The target is an Hpt domain-containing protein from Parvularcula.

Target sequence: MTDQAIDFDHLDRYVAGDAALRDEVLTIFEGQVARCLRLLNPEGPNEEWRSIAHALKGASRGIGAWTVGAYCERAEKMTGTDEDVFEVRVALKEQIQSSVDEALTAIRELRRTA

Starting nanobody, numbered sequentially along the chain: EVQLVESGGGLVQAGDSLRLSCTASGRIYSYAAIAWFRQAPGKEREFVSVIEVLLDSTDYADSVRGRFSISADSAKNTVYLQMNSLKPEDTAVYYCAVQKRPRGRPLRRPESYDHWGQGTQVTVSS

Folding the sequences together gives this model.
Amino acid sequence: MTDQAIDFDHLDRYVAGDAALRDEVLTIFEGQVARCLRLLNPEGPNEEWRSIAHALKGASRGIGAWTVGAYCERAEKMTGTDEDVFEVRVALKEQIQSSVDEALTAIRELRRTA
Amino acid sequence: EVQLVESGGGLVQAGDSLRLSCTASGRIYSYAAIAWFRQAPGKEREFVSVIEVLLDSTDYADSVRGRFSISADSAKNTVYLQMNSLKPEDTAVYYCAVQKRPRGRPLRRPESYDHWGQGTQVTVSS
Repeated sequence: MTDQAIDFDHLDRYVAGDAALRDEVLTIFEGQVARCLRLLNPEGPNEEWRSIAHALKGASRGIGAWTVGAYCERAEKMTGTDEDVFEVRVALKEQIQSSVDEALTAIRELRRTA
Repeated sequence: EVQLVESGGGLVQAGDSLRLSCTASGRIYSYAAIAWFRQAPGKEREFVSVIEVLLDSTDYADSVRGRFSISADSAKNTVYLQMNSLKPEDTAVYYCAVQKRPRGRPLRRPESYDHWGQGTQVTVSS
């Protein structure tokens, strides 16, 4: 199907078909990803980076944003002292931001047609 | 602008192996996905294989699974397609394609890709 930014079948099952609950869950997601993305710092300590990536992963998988969740899972593991950790974190954050933007667009489109 | 150069095509016999290369102008881990497609005369482009370097993930069309292998060398900004046990039906122009950012569309569809190489001919004689 063409709606891979958010798996709406998953989301509908998660909220048991309740449209009001669905909207509330999506609003919480929007706030949480905005906050987490502001705090997600490629130069930051491993523990902070991992914790924020973990929170983003959980929020994204909860609503069926599987691509966001996949990037966050890889980001969660991008810790250590290797010389390229920073460059890979930068690349991961860019793809997380892009995939979140796709999910947010899907949410806006859902609300426009509801 | 992303530029992609394919190489390694040629004429081989059925059962032979061939390795294609796709060299990118940018860092390949900066792309969401890098894929191989192929197009036989009179047919539409069809998906062959894809790699998501950051996600360490690969996928293959059923017709090539087990025979073809996609890999990446980030130091050389190059993605490879190792093609083993080649068959006459593998004859096609092979294209490398890049999706820079995720677009919420299936990676097996050509419409999901922003940039394309010029293609390299693979011909498998029986």

All structures and binding effects described here are predicted by computation, not measured.

What does Y29F do to the starting nanobody?

Prediction: The mutant is expected to be a much weaker binder. In the nanobody's CDR1, Tyr29 hydrogen-bonds to target Glu87 and rests against Ala91. Phenylalanine keeps the ring but lacks the hydroxyl, and no reliable binding pose emerges, suggesting that this hydrogen bond is an important anchor.

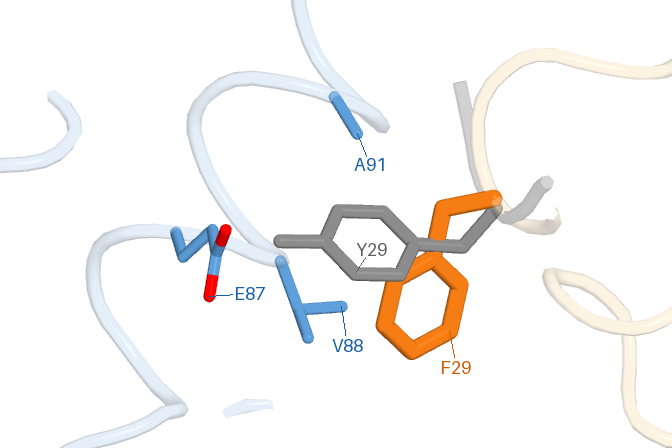
Y29F near target Glu87, Val88 and Ala91, with the old side chain gray, the new one orange and target residues blue. Here and below, any dashes link polar atoms that lie close in one sampled model; a bond that most other predictions lack is treated as absent in the text.

How does Y31S/A32S fare in CDR1?

Prediction: The calculation disfavors it. Before and after, both positions graze target Gln95, and position 32 also brushes Tyr71. These contacts do not explain the loss, and neither substitution can be singled out.

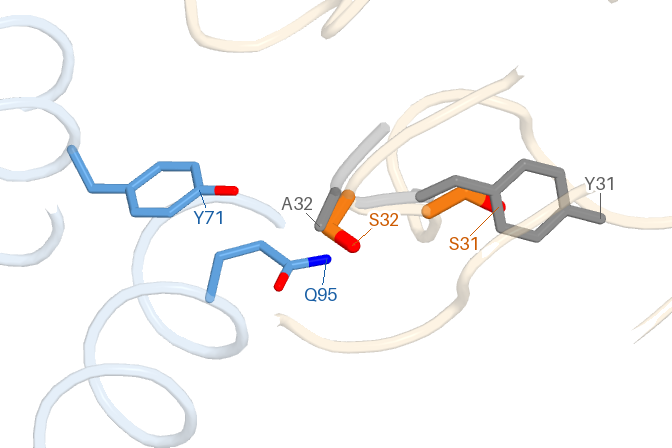
Y31S/A32S near target Tyr71 and Gln95.

What happens with R105Y in CDR3?

Prediction: Expected binding is about unchanged. Arginine only skims target Thr2, and tyrosine only skims Asp3, so little seems to depend on either. The starting design remains the running best.

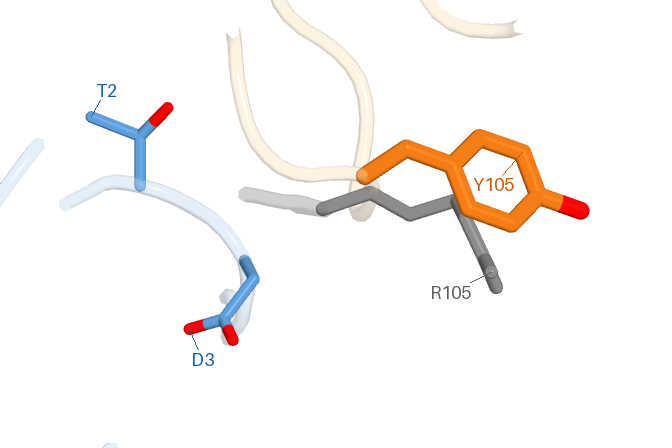
R105Y near target Thr2 and Asp3.

What about G104S/P106N in the same loop?

Prediction: This mutant is expected to be a stronger binder and becomes the running best. Gly104 makes a backbone-to-backbone hydrogen bond with target Gln4. Serine instead packs against Gln4, hydrogen-bonds to the Ala5 backbone and bonds through its own backbone to Glu102. Asn106 brushes Asp3, where proline has no lasting contact. The serine's contacts are a plausible cause, but the pair does not separate the two effects.

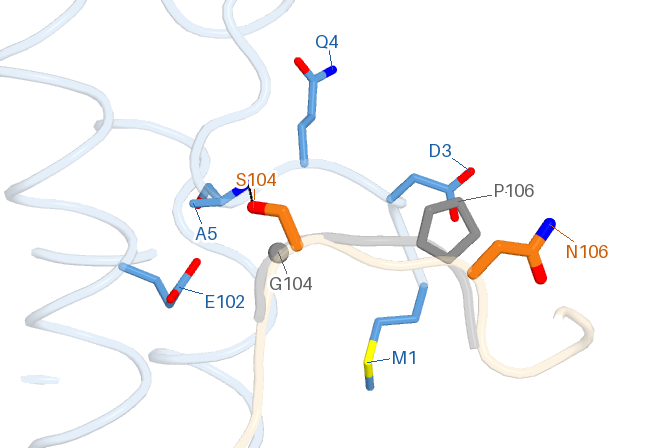
G104S/P106N near target Asp3, Gln4, Ala5 and Glu102.

How does S104M compare with the running best?

Prediction: The calculation rates them about equally. Methionine loses the serine's contacts, but nanobody Arg105 now packs against and hydrogen-bonds to target Thr67, while nanobody Arg109 forms a salt bridge with Asp3. These gains may offset the loss. Ser104 stays.

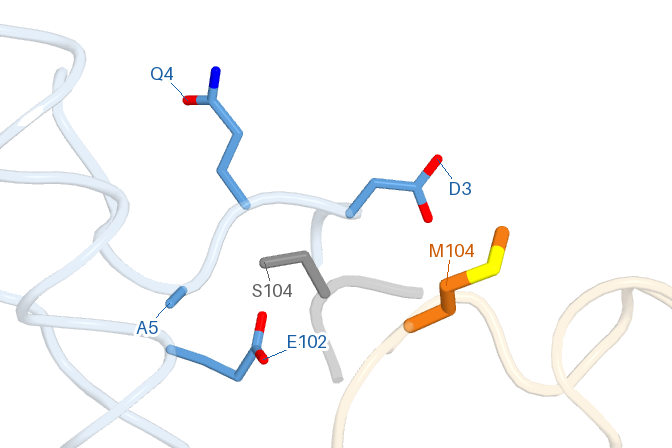
S104M near target Gln4, Ala5 and Glu102.

What is the effect of R101T in CDR3?

Prediction: No real change in binding is expected. The shorter, uncharged threonine lies against target Ser98 just as arginine does. The backbone hydrogen bond from nanobody Ser104 to target Glu102 disappears at no evident cost. Arg101 is retained.

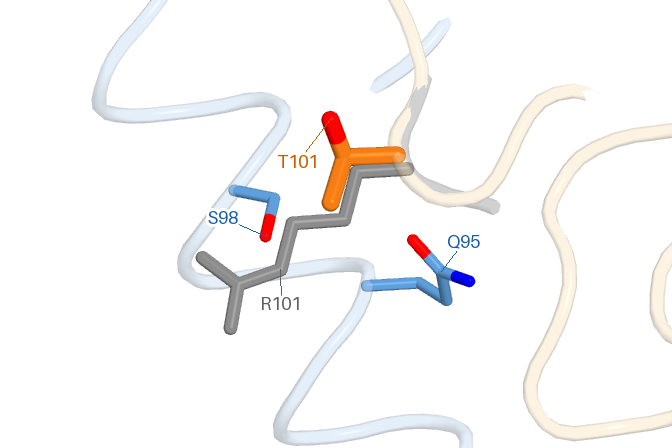
R101T near target Gln95 and Ser98.

And P102A, one position along?

Prediction: The calculation favors it, making it the running best. Proline packs against target Tyr71, Ser98 and Ser99. Alanine keeps the Tyr71 contact and makes backbone hydrogen bonds to Gln95 and Ser98, although nanobody Ser104 loses its backbone bond to target Glu102. Removing the proline ring frees an amide NH and loosens the backbone, which probably helps the loop bond to this helix.

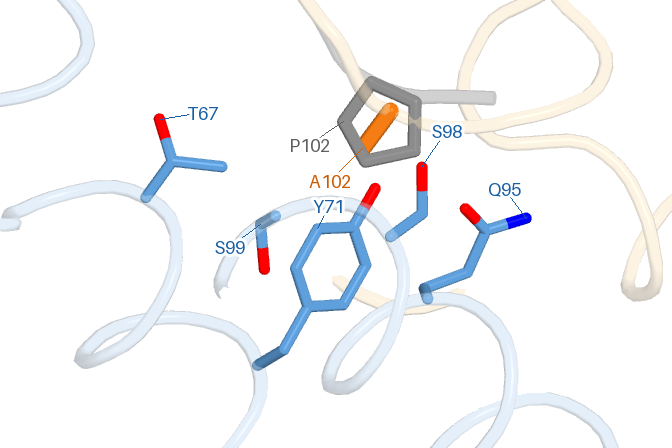
P102A near target Tyr71, Gln95, Ser98 and Ser99.

What does R101K do?

Prediction: The mutant is expected to bind about as well as the running best and is not kept. Lysine preserves the charge but trades arginine's packing on target Ser98 for glancing contact with Gln95 and Ser98, so that packing appears dispensable.

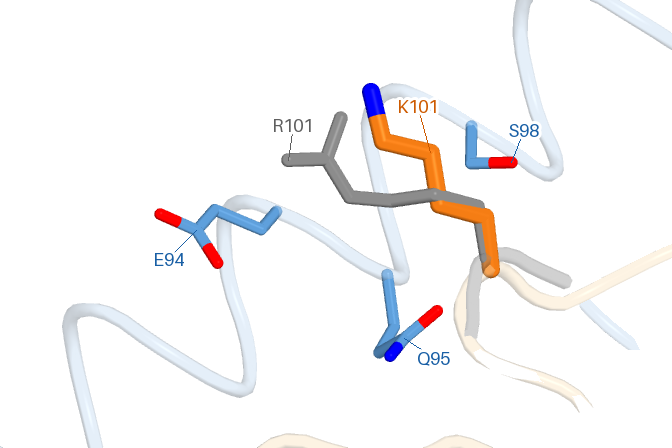
R101K near target Gln95 and Ser98.

How does Q99L/A102P perform in CDR3?

Prediction: A weaker binder is expected. Neither glutamine nor leucine at nanobody position 99 holds a target contact here. Proline packs on target Tyr71, Ser98 and Ser99 again, but gives up alanine's backbone bonds to Gln95 and Ser98. Nanobody Ser104 regains contacts with target Gln4, Ala5 and Glu102. The earlier comparison at position 102 makes proline the likelier cause of the loss.

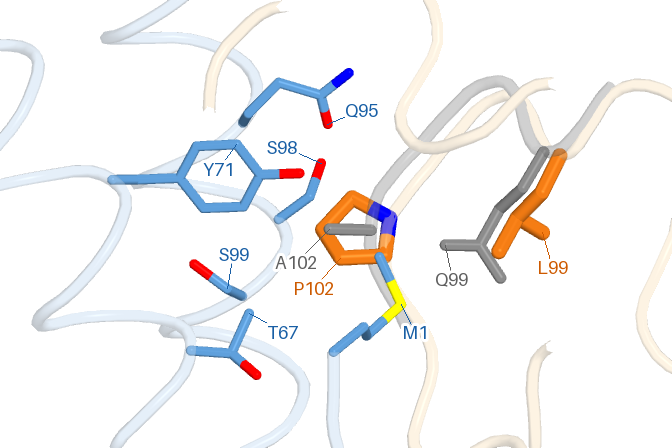
Q99L/A102P near target Tyr71, Gln95, Ser98 and Ser99.

What comes of R109H, later in CDR3?

Prediction: The calculation is essentially indifferent. Arginine makes only fleeting contact with target Asp3, and histidine has no persistent partner, so there is little to lose. Arg109 stays.

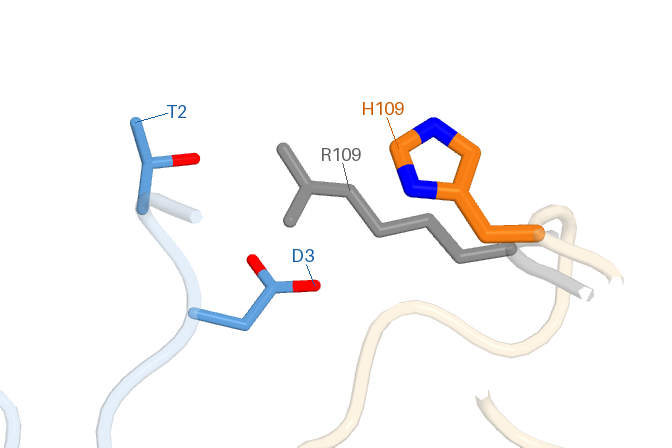
R109H near target Thr2 and Asp3.

What about S30K in CDR1?

Prediction: Binding is expected to stay much the same. Both residues hydrogen-bond to target Gln95 through their backbone, which probably explains why a longer, charged side chain matters so little. Ser30 is kept.

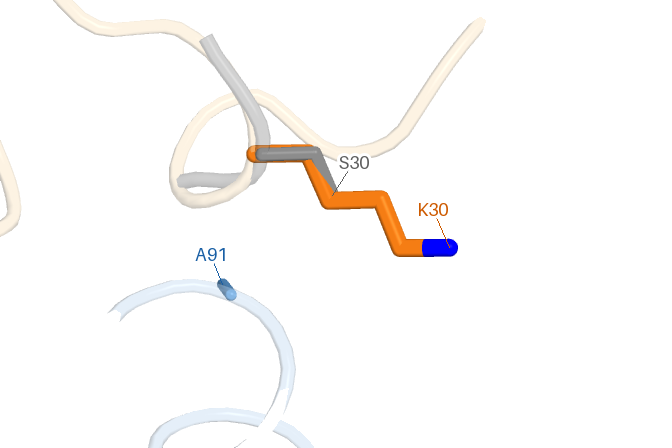
S30K near target Ala91.

How does R101G/R103N compare?

Prediction: It is neither favored nor disfavored, and the running best stands. Gly101 merely brushes target Gln95 and Ser98, while Asn103 packs against target Glu102 as arginine does. The loop apparently tolerates losing both positive charges.

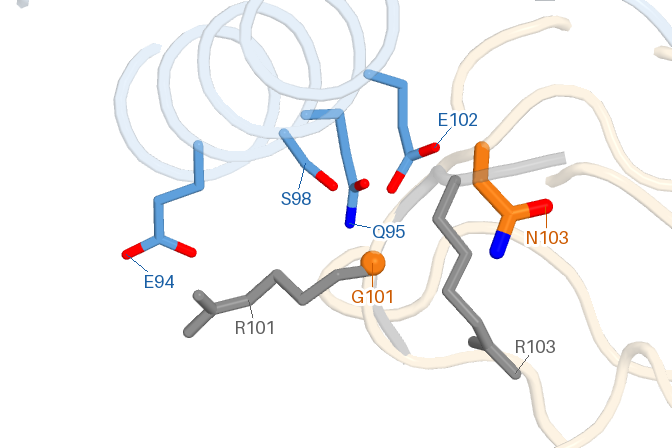
R101G/R103N near target Gln95, Ser98 and Glu102.

What does Q99L do by itself?

Prediction: The mutant is expected to be a stronger binder and takes over as the running best. Where glutamine has no lasting contact, leucine packs against target Met1, a natural hydrophobic partner. Nanobody Glu52 in CDR2 also meets Met1, and Ser104 engages target Gln4 and Ala5. Nanobody Ala102 loses its bond to Ser98, and Arg103 its packing on target Glu102.

A better hold on the target's N-terminus probably outweighs those losses. Leucine makes no such contact alongside Pro102, so its benefit may depend on the loop's shape.

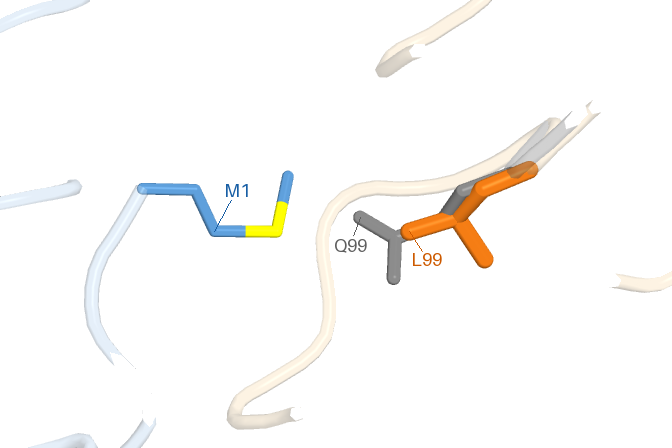
Q99L near target Met1.

What happens with S104G?

Prediction: It is disfavored by the calculation, so serine stays. In the running best, Ser104 packs on target Gln4 and Ala5 and hydrogen-bonds to the Ala5 backbone and to Glu102. Glycine only grazes this region, and nanobody Glu52 stops packing on Met1.

Contacts gained by nanobody Ala102 with Ser98, Arg103 with Glu102 and Asn106 with Asp3 apparently fail to compensate. This supports a contribution from serine itself, although methionine was tolerated earlier with a different set of contacts.

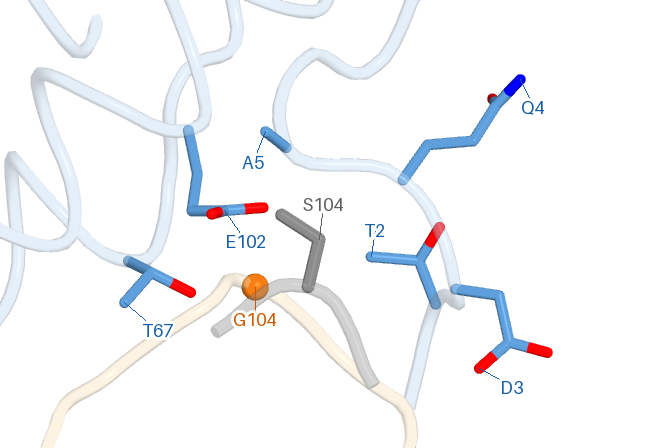
S104G near target Gln4, Ala5 and Glu102.

What is the effect of R103K?

Prediction: Similar binding is expected, and Arg103 is retained. Lysine packs against target Glu102, which arginine only skims along with Met1 and Thr2. Nanobody Ala102 recovers its bond to Ser98 while Glu52 loses its packing on Met1, apparently an even trade.

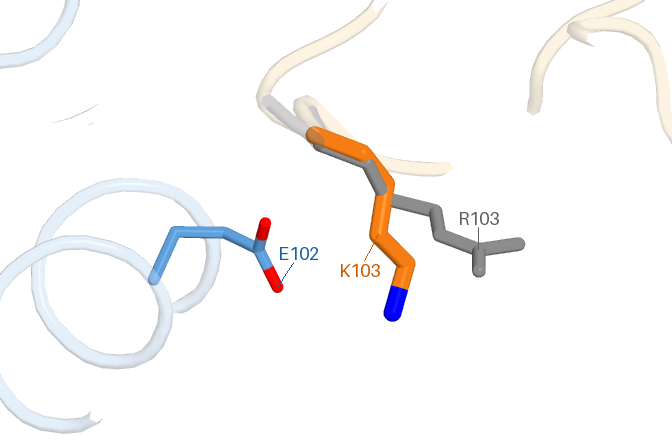
R103K near target Glu102.

How does R27W/R103N fare?

Prediction: The mutant is expected to be a weaker binder and is not kept. In CDR1, tryptophan replaces arginine's salt bridge to target Glu87 with packing on Glu87 and Val88, and nanobody Tyr29 loses its hydrogen bond to Glu87. Asn103 packs on target Glu102. Elsewhere in the nanobody, Ala102 regains its Ser98 bond, Glu52 loses its Met1 packing and Ser104 loses its backbone bond to Glu102.

Since Asn103 was tolerated in an earlier pair, leaving Glu87 without these polar partners is the likelier cause, though Trp27 is never tested alone.

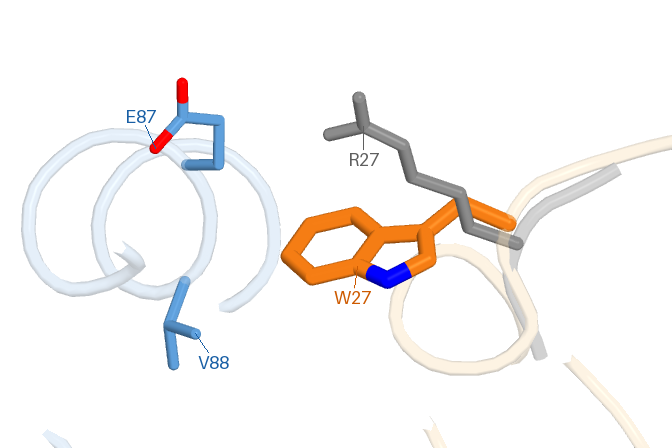
R27W near target Glu87 and Val88.

The best design overall carries Q99L/P102A/G104S/P106N, all in CDR3. It has a confidently modelled interface and is expected to be a much stronger binder than the starting nanobody.

Final sequence: EVQLVESGGGLVQAGDSLRLSCTASGRIYSYAAIAWFRQAPGKEREFVSVIEVLLDSTDYADSVRGRFSISADSAKNTVYLQMNSLKPEDTAVYYCAVLKRARSRNLRRPESYDHWGQGTQVTVSS

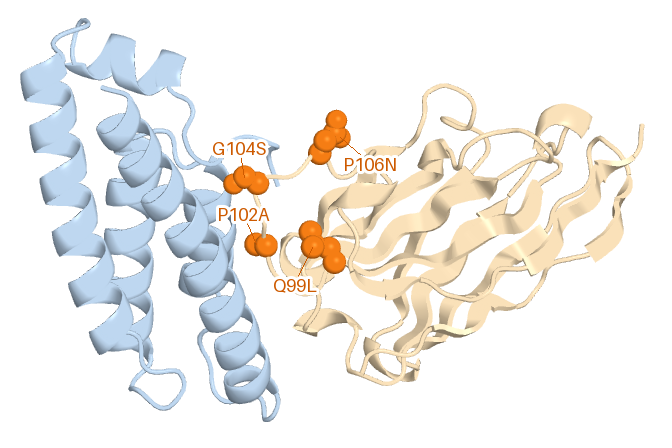
The final complex, with the target pale blue, the nanobody pale orange and side chains that differ from the start as orange spheres.

What does this target want from a binder?

The predictions favor polar partners for target Glu87: a positive Arg27 and a hydroxyl-bearing Tyr29. In CDR2, hydrophobic Leu54 and Leu55, neither of them varied, cover the helical surface formed by target Ala70, Tyr71, Ala91 and Leu92. Target Gln95 takes backbone hydrogen bonds from nanobody Ser30, Lys100 and Ala102.

In CDR3, the calculation favors hydrophobic Leu99 against target Met1, small Ala102 against Tyr71, and a small polar Ser104 bridging target Ala5 and Glu102. Nanobody positions 30, 101, 103, 105 and 109 tolerate the replacements tried, without gain. The predictions argue against phenylalanine at 29, proline at 102, glycine at 104, and the pairs Y31S/A32S and R27W/R103N.